Substitutions in a minibinder against a rubredoxin-type protein

The starting design was a helical, 63-residue minibinder modelled against the rubredoxin-type Fe(Cys)4 protein of Desulfocurvibacter africanus, lying across several target helices and their neighbouring loops. All structures and outcomes here were computed, and none was checked by experiment.

Target sequence: MTEKTSENMRQALADTSLEAARNSVLAKLAQKSERPNAARLLKALALADEAQARRILALARGKLGGLDDGLRDLAQRKAQEDALRLKQEQALAEGRATEAALFGQILQAGRSHAELLTDPDKSPPVLFVCQICGYLIHTEAPENCPVCQAVRERFDKVE

Starting binder: GKSKVEKLVEKQRAYFKARNKLGPDAYFVPNPELDKIDESIDEELSKLSPEERREFIRLLEQQ

In silico complex, binder last:
Amino acid sequence: MTEKTSENMRQALADTSLEAARNSVLAKLAQKSERPNAARLLKALALADEAQARRILALARGKLGGLDDGLRDLAQRKAQEDALRLKQEQALAEGRATEAALFGQILQAGRSHAELLTDPDKSPPVLFVCQICGYLIHTEAPENCPVCQAVRERFDKVE
Amino acid sequence: GKSKVEKLVEKQRAYFKARNKLGPDAYFVPNPELDKIDESIDEELSKLSPEERREFIRLLEQQ
Repeated sequence: MTEKTSENMRQALADTSLEAARNSVLAKLAQKSERPNAARLLKALALADEAQARRILALARGKLGGLDDGLRDLAQRKAQEDALRLKQEQALAEGRATEAALFGQILQAGRSHAELLTDPDKSPPVLFVCQICGYLIHTEAPENCPVCQAVRERFDKVE
Repeated sequence: GKSKVEKLVEKQRAYFKARNKLGPDAYFVPNPELDKIDESIDEELSKLSPEERREFIRLLEQQ
């Protein structure tokens, strides 16, 4: 009974986060469709959704514990592979090849994230992230992503 | 030769290589030729046994 507001806050966080992602994509589609006024509006709506999500997260106690708590929780989630394999198996049973492969790519990219989260303060000073699948590497952008085979131009540098 | 599972893995990899070359936004923009390939991969996968579907993933994830 006392937990309705807590559940509503978790649901609102999920909803606003999803809408931010959807509106960001729609803004890019509107731009590619040569509808710049719609693109501008959708970009602004994505920013509004992000602001709402940040406010909800800040007020939802337990989700914004200290930084150390946040890093440990993230490392734990990145190390868990069973849930992704179950989703992959279900997509295979449904004949959804690309979705099944996507769950595998998320898992493989997550392994690269988990490796660096072991000691985040010793993370290298430059990172490269595949725009397509999220694979993370710290030496140099490879000619092809080993997870999704995207070309080097699809890697973003983070420093 | 290559088994039907191996051929399907090559088709899936070729699809990813072609679509990912266009950038991350390519999945949001319709592409009739690539979309047909994606659909045909699903149709072929649906004809495979559960064990063949697992082999498809195992081979696809080999580097």

The binder's first helix ran from target T98 and A101 to the loop around C148, while its second sat against target V25, K28, L29 and K32. The third and fourth helices covered the target stretch from R85 to Q108. Each trial modified the reference, meaning the best design so far, and was compared with it. Substitutions always refer to the binder.

1. K21D+R53Y. K21 had a backbone hydrogen bond to target R154, and R53 lay against target L92 while hydrogen bonding to the backbone of L92 and A93. The pair was expected to reduce affinity greatly. No reliable pose emerged. Tyrosine probably could not reproduce arginine's bonds to the backbone, although neither substitution was tested alone.

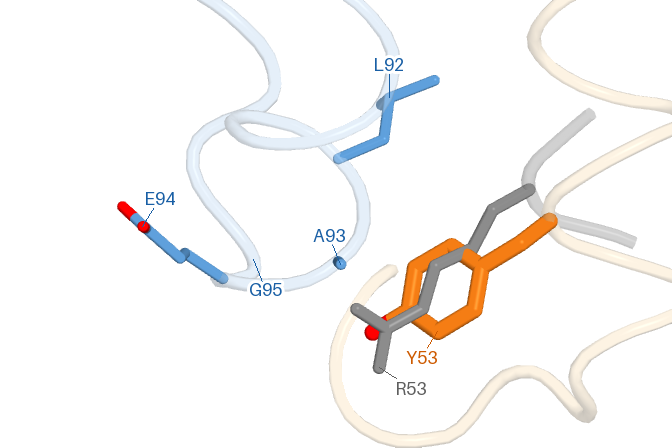
R53Y near target L92, A93, E94 and G95, with the old side chain gray, the new one orange and target residues blue. Only one of the repeated predictions is pictured each time, with dashes for its possible hydrogen bonds; the text counts only contacts that most of the models share.

2. D38K+E61G. D38 hydrogen bonded to target T98, while E61 had a salt bridge with target R85, a hydrogen bond to Q88 and contact with Q108. Reduced affinity was expected. K38 rested on target T98 and paired with E99, though close to the positive R96, and G61 only grazed target Q108. Losing the glutamate's interactions likely outweighed anything the lysine added.

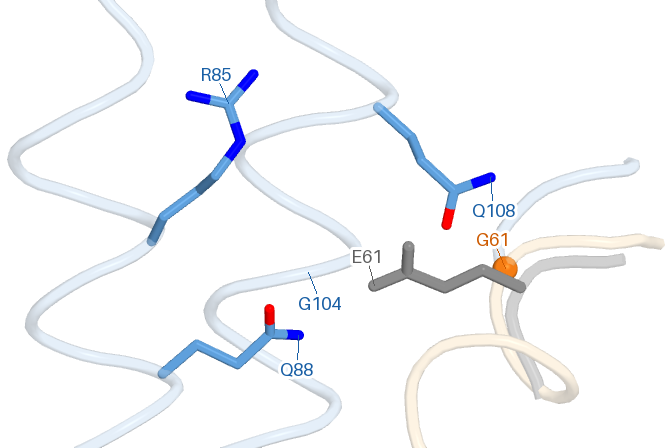
E61G with target R85, Q88, G104 and Q108.

3. D42N+L45I. D42 hydrogen bonded to the backbone of target A97, near the similarly charged E99, and L45 covered target L92, G95 and A97. These substitutions were expected to reduce affinity. N42 kept the hydrogen bond without the repulsion, but I45 no longer reached target L92. Isoleucine branches closer to the backbone, which may have suited this patch less well.

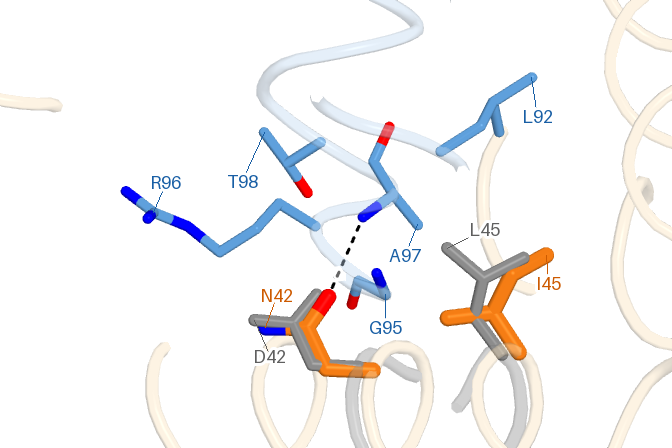
D42N+L45I beside target L92 and G95 through T98.

4. D25E+E61R. D25 touched target K28 and formed a salt bridge with K32, and E61 engaged target R85, Q88 and Q108. Affinity was expected to fall. E25 kept the bridge and met target L29, and binder L22 gained a backbone hydrogen bond to target K32. R61 contacted target Q108 but put a positive charge beside R85, the likelier source of the loss.

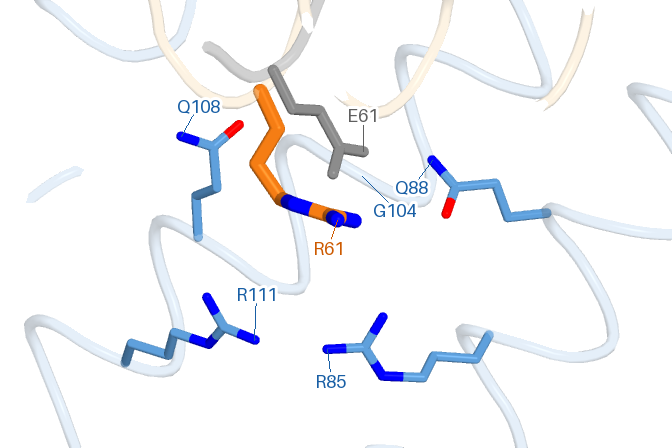
E61R among target R85, Q88, Q108 and R111.

5. N20H+A26G. N20 nestled against target I132 and A150 and hydrogen bonded to the C148 backbone, whereas A26 had no consistent contact. A large reduction in affinity was expected, and the binder could not be placed with confidence. Histidine may have fitted the asparagine's site poorly, or glycine may have loosened the second helix.

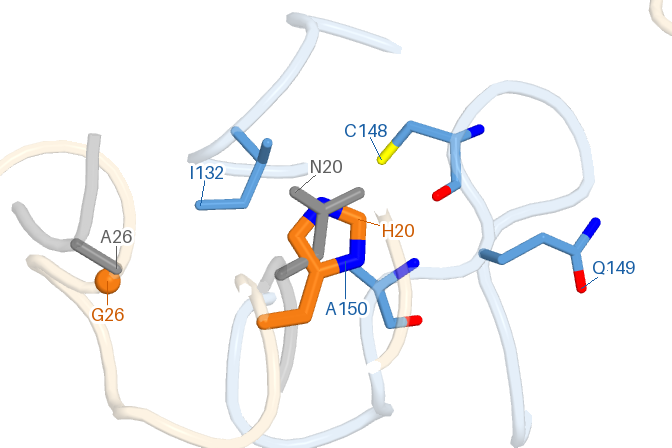
N20H+A26G with target I132, C148, Q149 and A150.

6. D42E+F56H. Both original residues met target A97, D42 by hydrogen bonding to its backbone and F56 by packing. This combination was expected to reduce affinity sharply. The pose was too uncertain to assign contacts, but a longer acid and a more polar ring could each have disturbed the fit around that alanine.

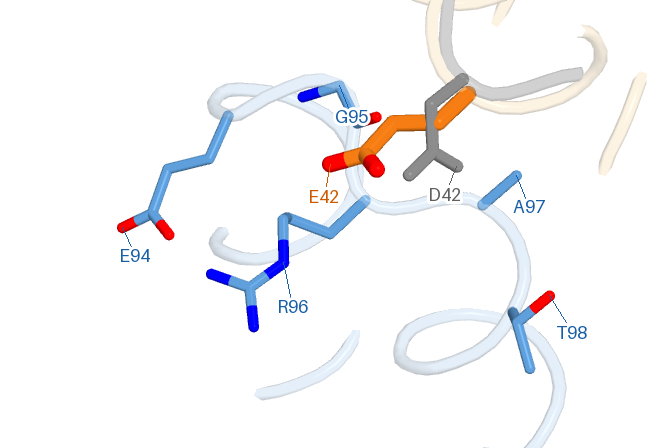
D42E, overlaid on the reference pose, beside target E94 through T98.

7. K21R+Y27P. K21 made its backbone hydrogen bond to target R154, and Y27 only brushed target I132. Expected affinity dropped steeply, with no dependable binding geometry. Proline lacks the amide hydrogen used in helical bonding, so distortion of the second helix was a plausible cause, though arginine could also have contributed.

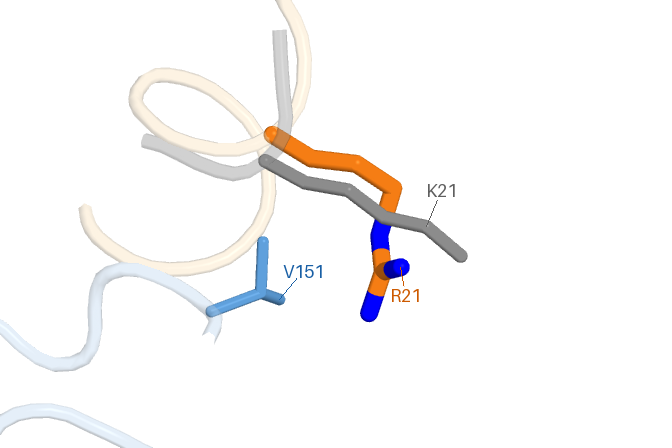
K21R next to target V151.

8. D42A+E61N. D42 bonded to the target A97 backbone, and E61 reached target R85, Q88 and Q108. The substitutions were expected to reduce affinity substantially, and the complex had no well-defined arrangement. Alanine cannot make a side-chain hydrogen bond, and asparagine is shorter than glutamate and neutral, so both polar attachments may have suffered.

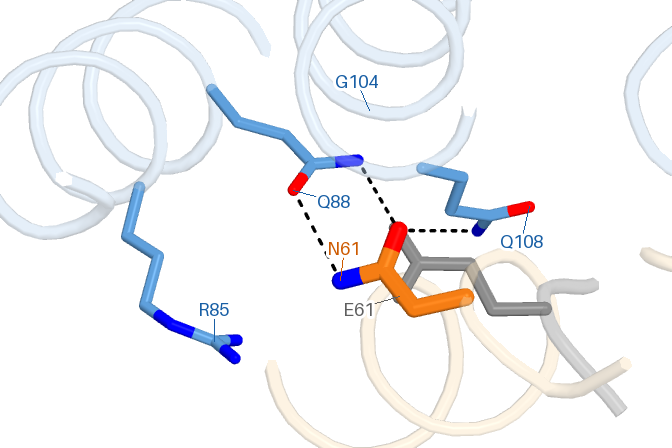
E61N with target R85, Q88, G104 and Q108.

9. P24Q+V29W. P24 rested on target Q131 and I132, while V29, in a binder loop, skimmed target L29. Affinity was expected to stay about the same, and the reference was retained. Q24 hydrogen bonded to target K28 and still touched Q131, and W29 settled against target L29, but binder K21 lost its bond to target R154. The gains and losses may have cancelled.

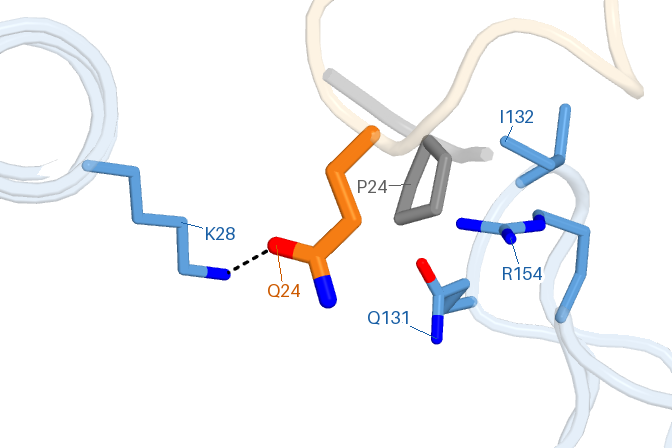
P24Q near target K28, Q131, I132 and R154.

10. F28I+I57T. F28 lay on target V25 and L29, and I57 fitted among target Q88, L92 and A100. The prediction was for greatly reduced affinity, without a trustworthy pose. Both replacements offered less nonpolar surface, which could have weakened two separate packing sites.

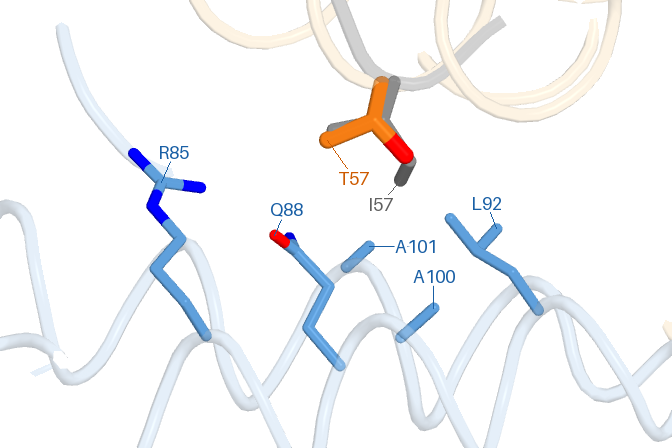
I57T among target R85, Q88, L92, A100 and A101.

11. K21D+D25E. K21 had its backbone bond to target R154, and D25 contacted target K28 and paired with K32. Together they were expected to enhance affinity greatly, and this design became the reference. D21 kept the bond to target R154, packed against V151 and hydrogen bonded to its backbone. E25 added target L29 to the existing contacts, and binder E61 gained a backbone hydrogen bond to target Q108. An acid probably suited the surroundings of target R154 better than lysine, while glutamate offered extra reach at binder position 25. Both substitutions had appeared in losing pairs, which pointed to R53Y and E61R as the liabilities in trials 1 and 4.

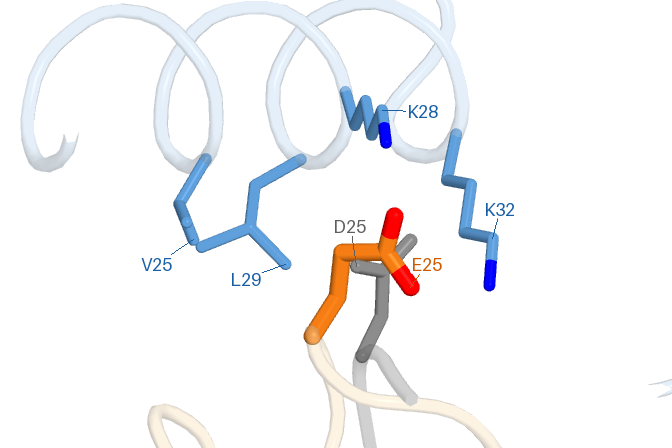
D25E beside target V25, K28, L29 and K32.

12. Q12Y+L22E. Q12 hydrogen bonded to target T98, and L22 lightly touched target K32 and R154. Against the new reference, a large loss of affinity was expected. Y12 lay on target A101 instead, and E22 made a backbone hydrogen bond to target K32. Binder F16 shifted from target T98 and A101 to I132 and C148, and binder N20 lost its bond to target C148. The bulky tyrosine may have displaced F16 and upset the seating of the first helix.

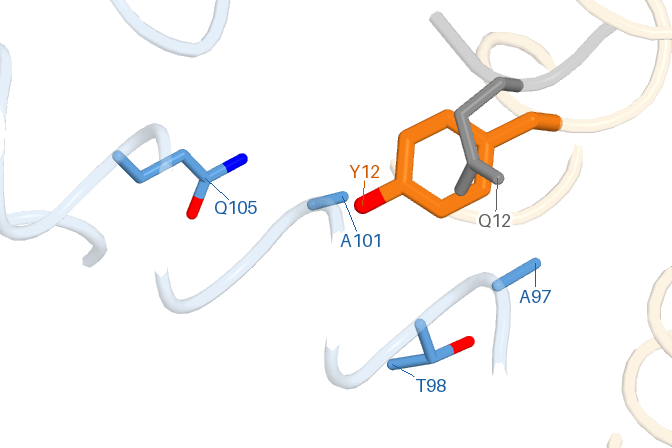
Q12Y with target A97, T98, A101 and Q105.

13. F16L+I57L. F16 covered target T98, A101 and Q105, and I57 contacted target Q88, L92 and A100. The change was expected to reduce affinity. L16 scarcely reached the ring's former partners, L57 lost target A100, and binder E61 let go of target Q108. New contacts from binder Q12 to target A97 and binder K17 to target Q149 apparently did not make up for the looser packing.

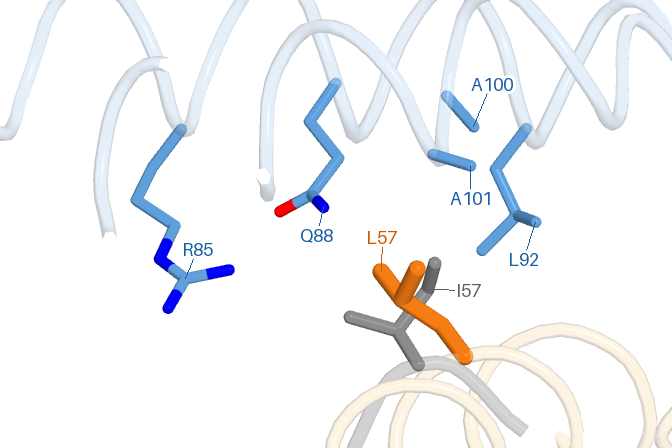
I57L among target R85, Q88, L92, A100 and A101.

14. L45M+E61Q. L45 sat on target L92, G95 and A97, and E61 linked target R85, Q88 and Q108. Much lower affinity was expected. M45 kept the same partners, and Q61 retained target Q88 and Q108 but lacked the salt bridge to R85. That made the missing charge the leading explanation, although a cost from the more flexible methionine could not be excluded.

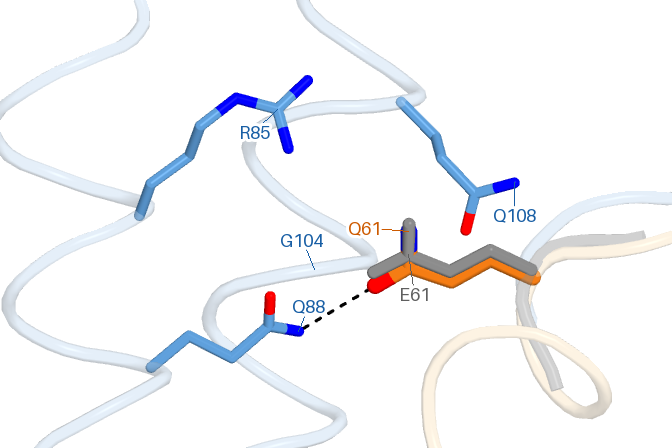
E61Q with target R85, Q88, G104 and Q108.

15. P24I+D38K. P24 lay against target Q131 and I132, and D38 hydrogen bonded to target T98. This pair was expected to enhance affinity and was carried into the reference. I24 made only glancing contact with target V25, K28 and I132, which explained little. K38 leaned on target T98 and formed a salt bridge with E99, despite the nearby R96. That bridge may have helped now that binder E61 was intact, unlike in trial 2, but the two contributions were not separated.

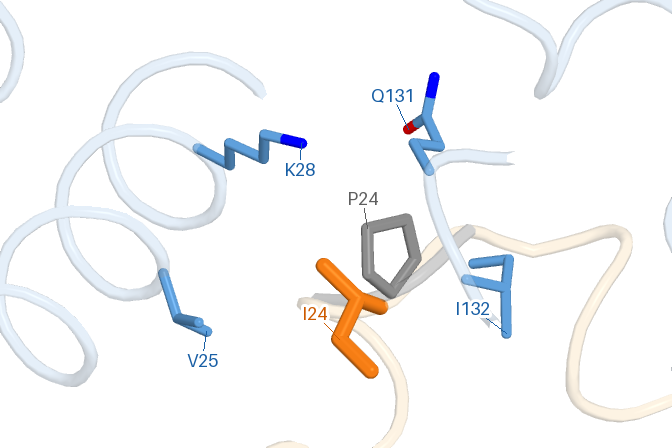
P24I near target V25, K28, Q131 and I132.

16. F28Y+E61D. F28 touched target V25, and E61 held its contacts with target R85, Q88 and Q108. The variant was expected to reduce affinity severely. Y28 still met target V25, whereas D61 kept only the hydrogen bond to target Q88. Aspartate had the same charge but seemed too short to reach the other partners, and any effect of the tyrosine hydroxyl remained unresolved.

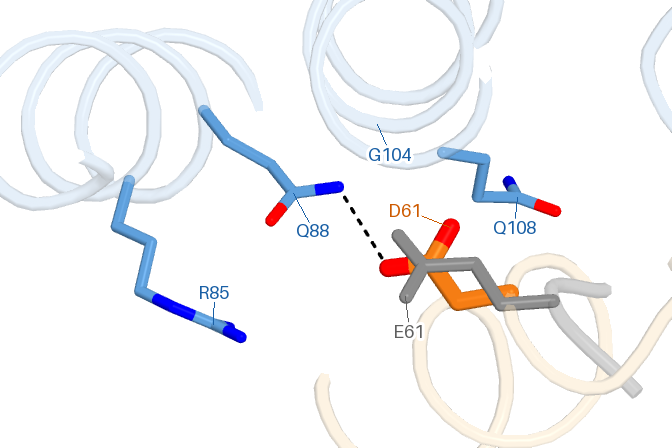
E61D with target R85, Q88, G104 and Q108.

The best design came from trial 15 and carried K21D+P24I+D25E+D38K. Its interface was confidently modelled, and its expected affinity was far above that of the starting design.

Final binder: GKSKVEKLVEKQRAYFKARNDLGIEAYFVPNPELDKIKESIDEELSKLSPEERREFIRLLEQQ

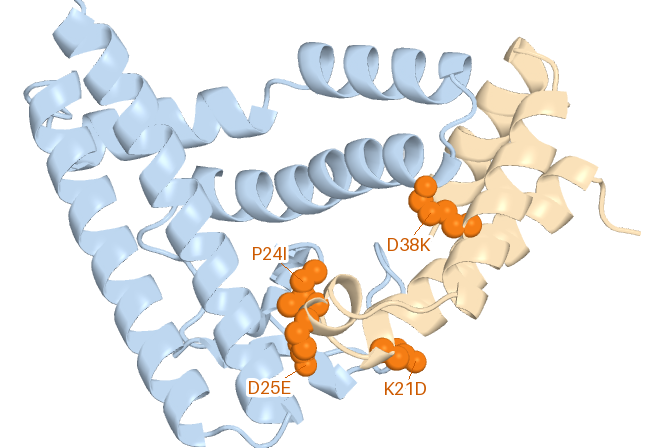
The whole final complex, with the target pale blue, the binder pale orange and side chains that differ from the start as orange spheres.

For this target, the predictions favored glutamate at binder position 61, with the charge and length to span target R85, Q88 and Q108. Every pair that replaced it fared worse. They also favored aspartate at 21 by target V151 and R154, together with glutamate at 25 by target K32, and lysine at 38 by target E99, together with isoleucine at 24.

The favored designs kept binder F16, F28, L45, F56 and I57 for nonpolar packing, Q12 for bonding to target T98, and binder N20, D42 and R53 for hydrogen bonds to the target backbone. The predictions argued against shrinking or reshaping those packing residues, putting rings at positions 12, 20 or 53, and introducing glycine at 26 or proline at 27. Since all substitutions came in pairs, each preference for a single position remained an inference.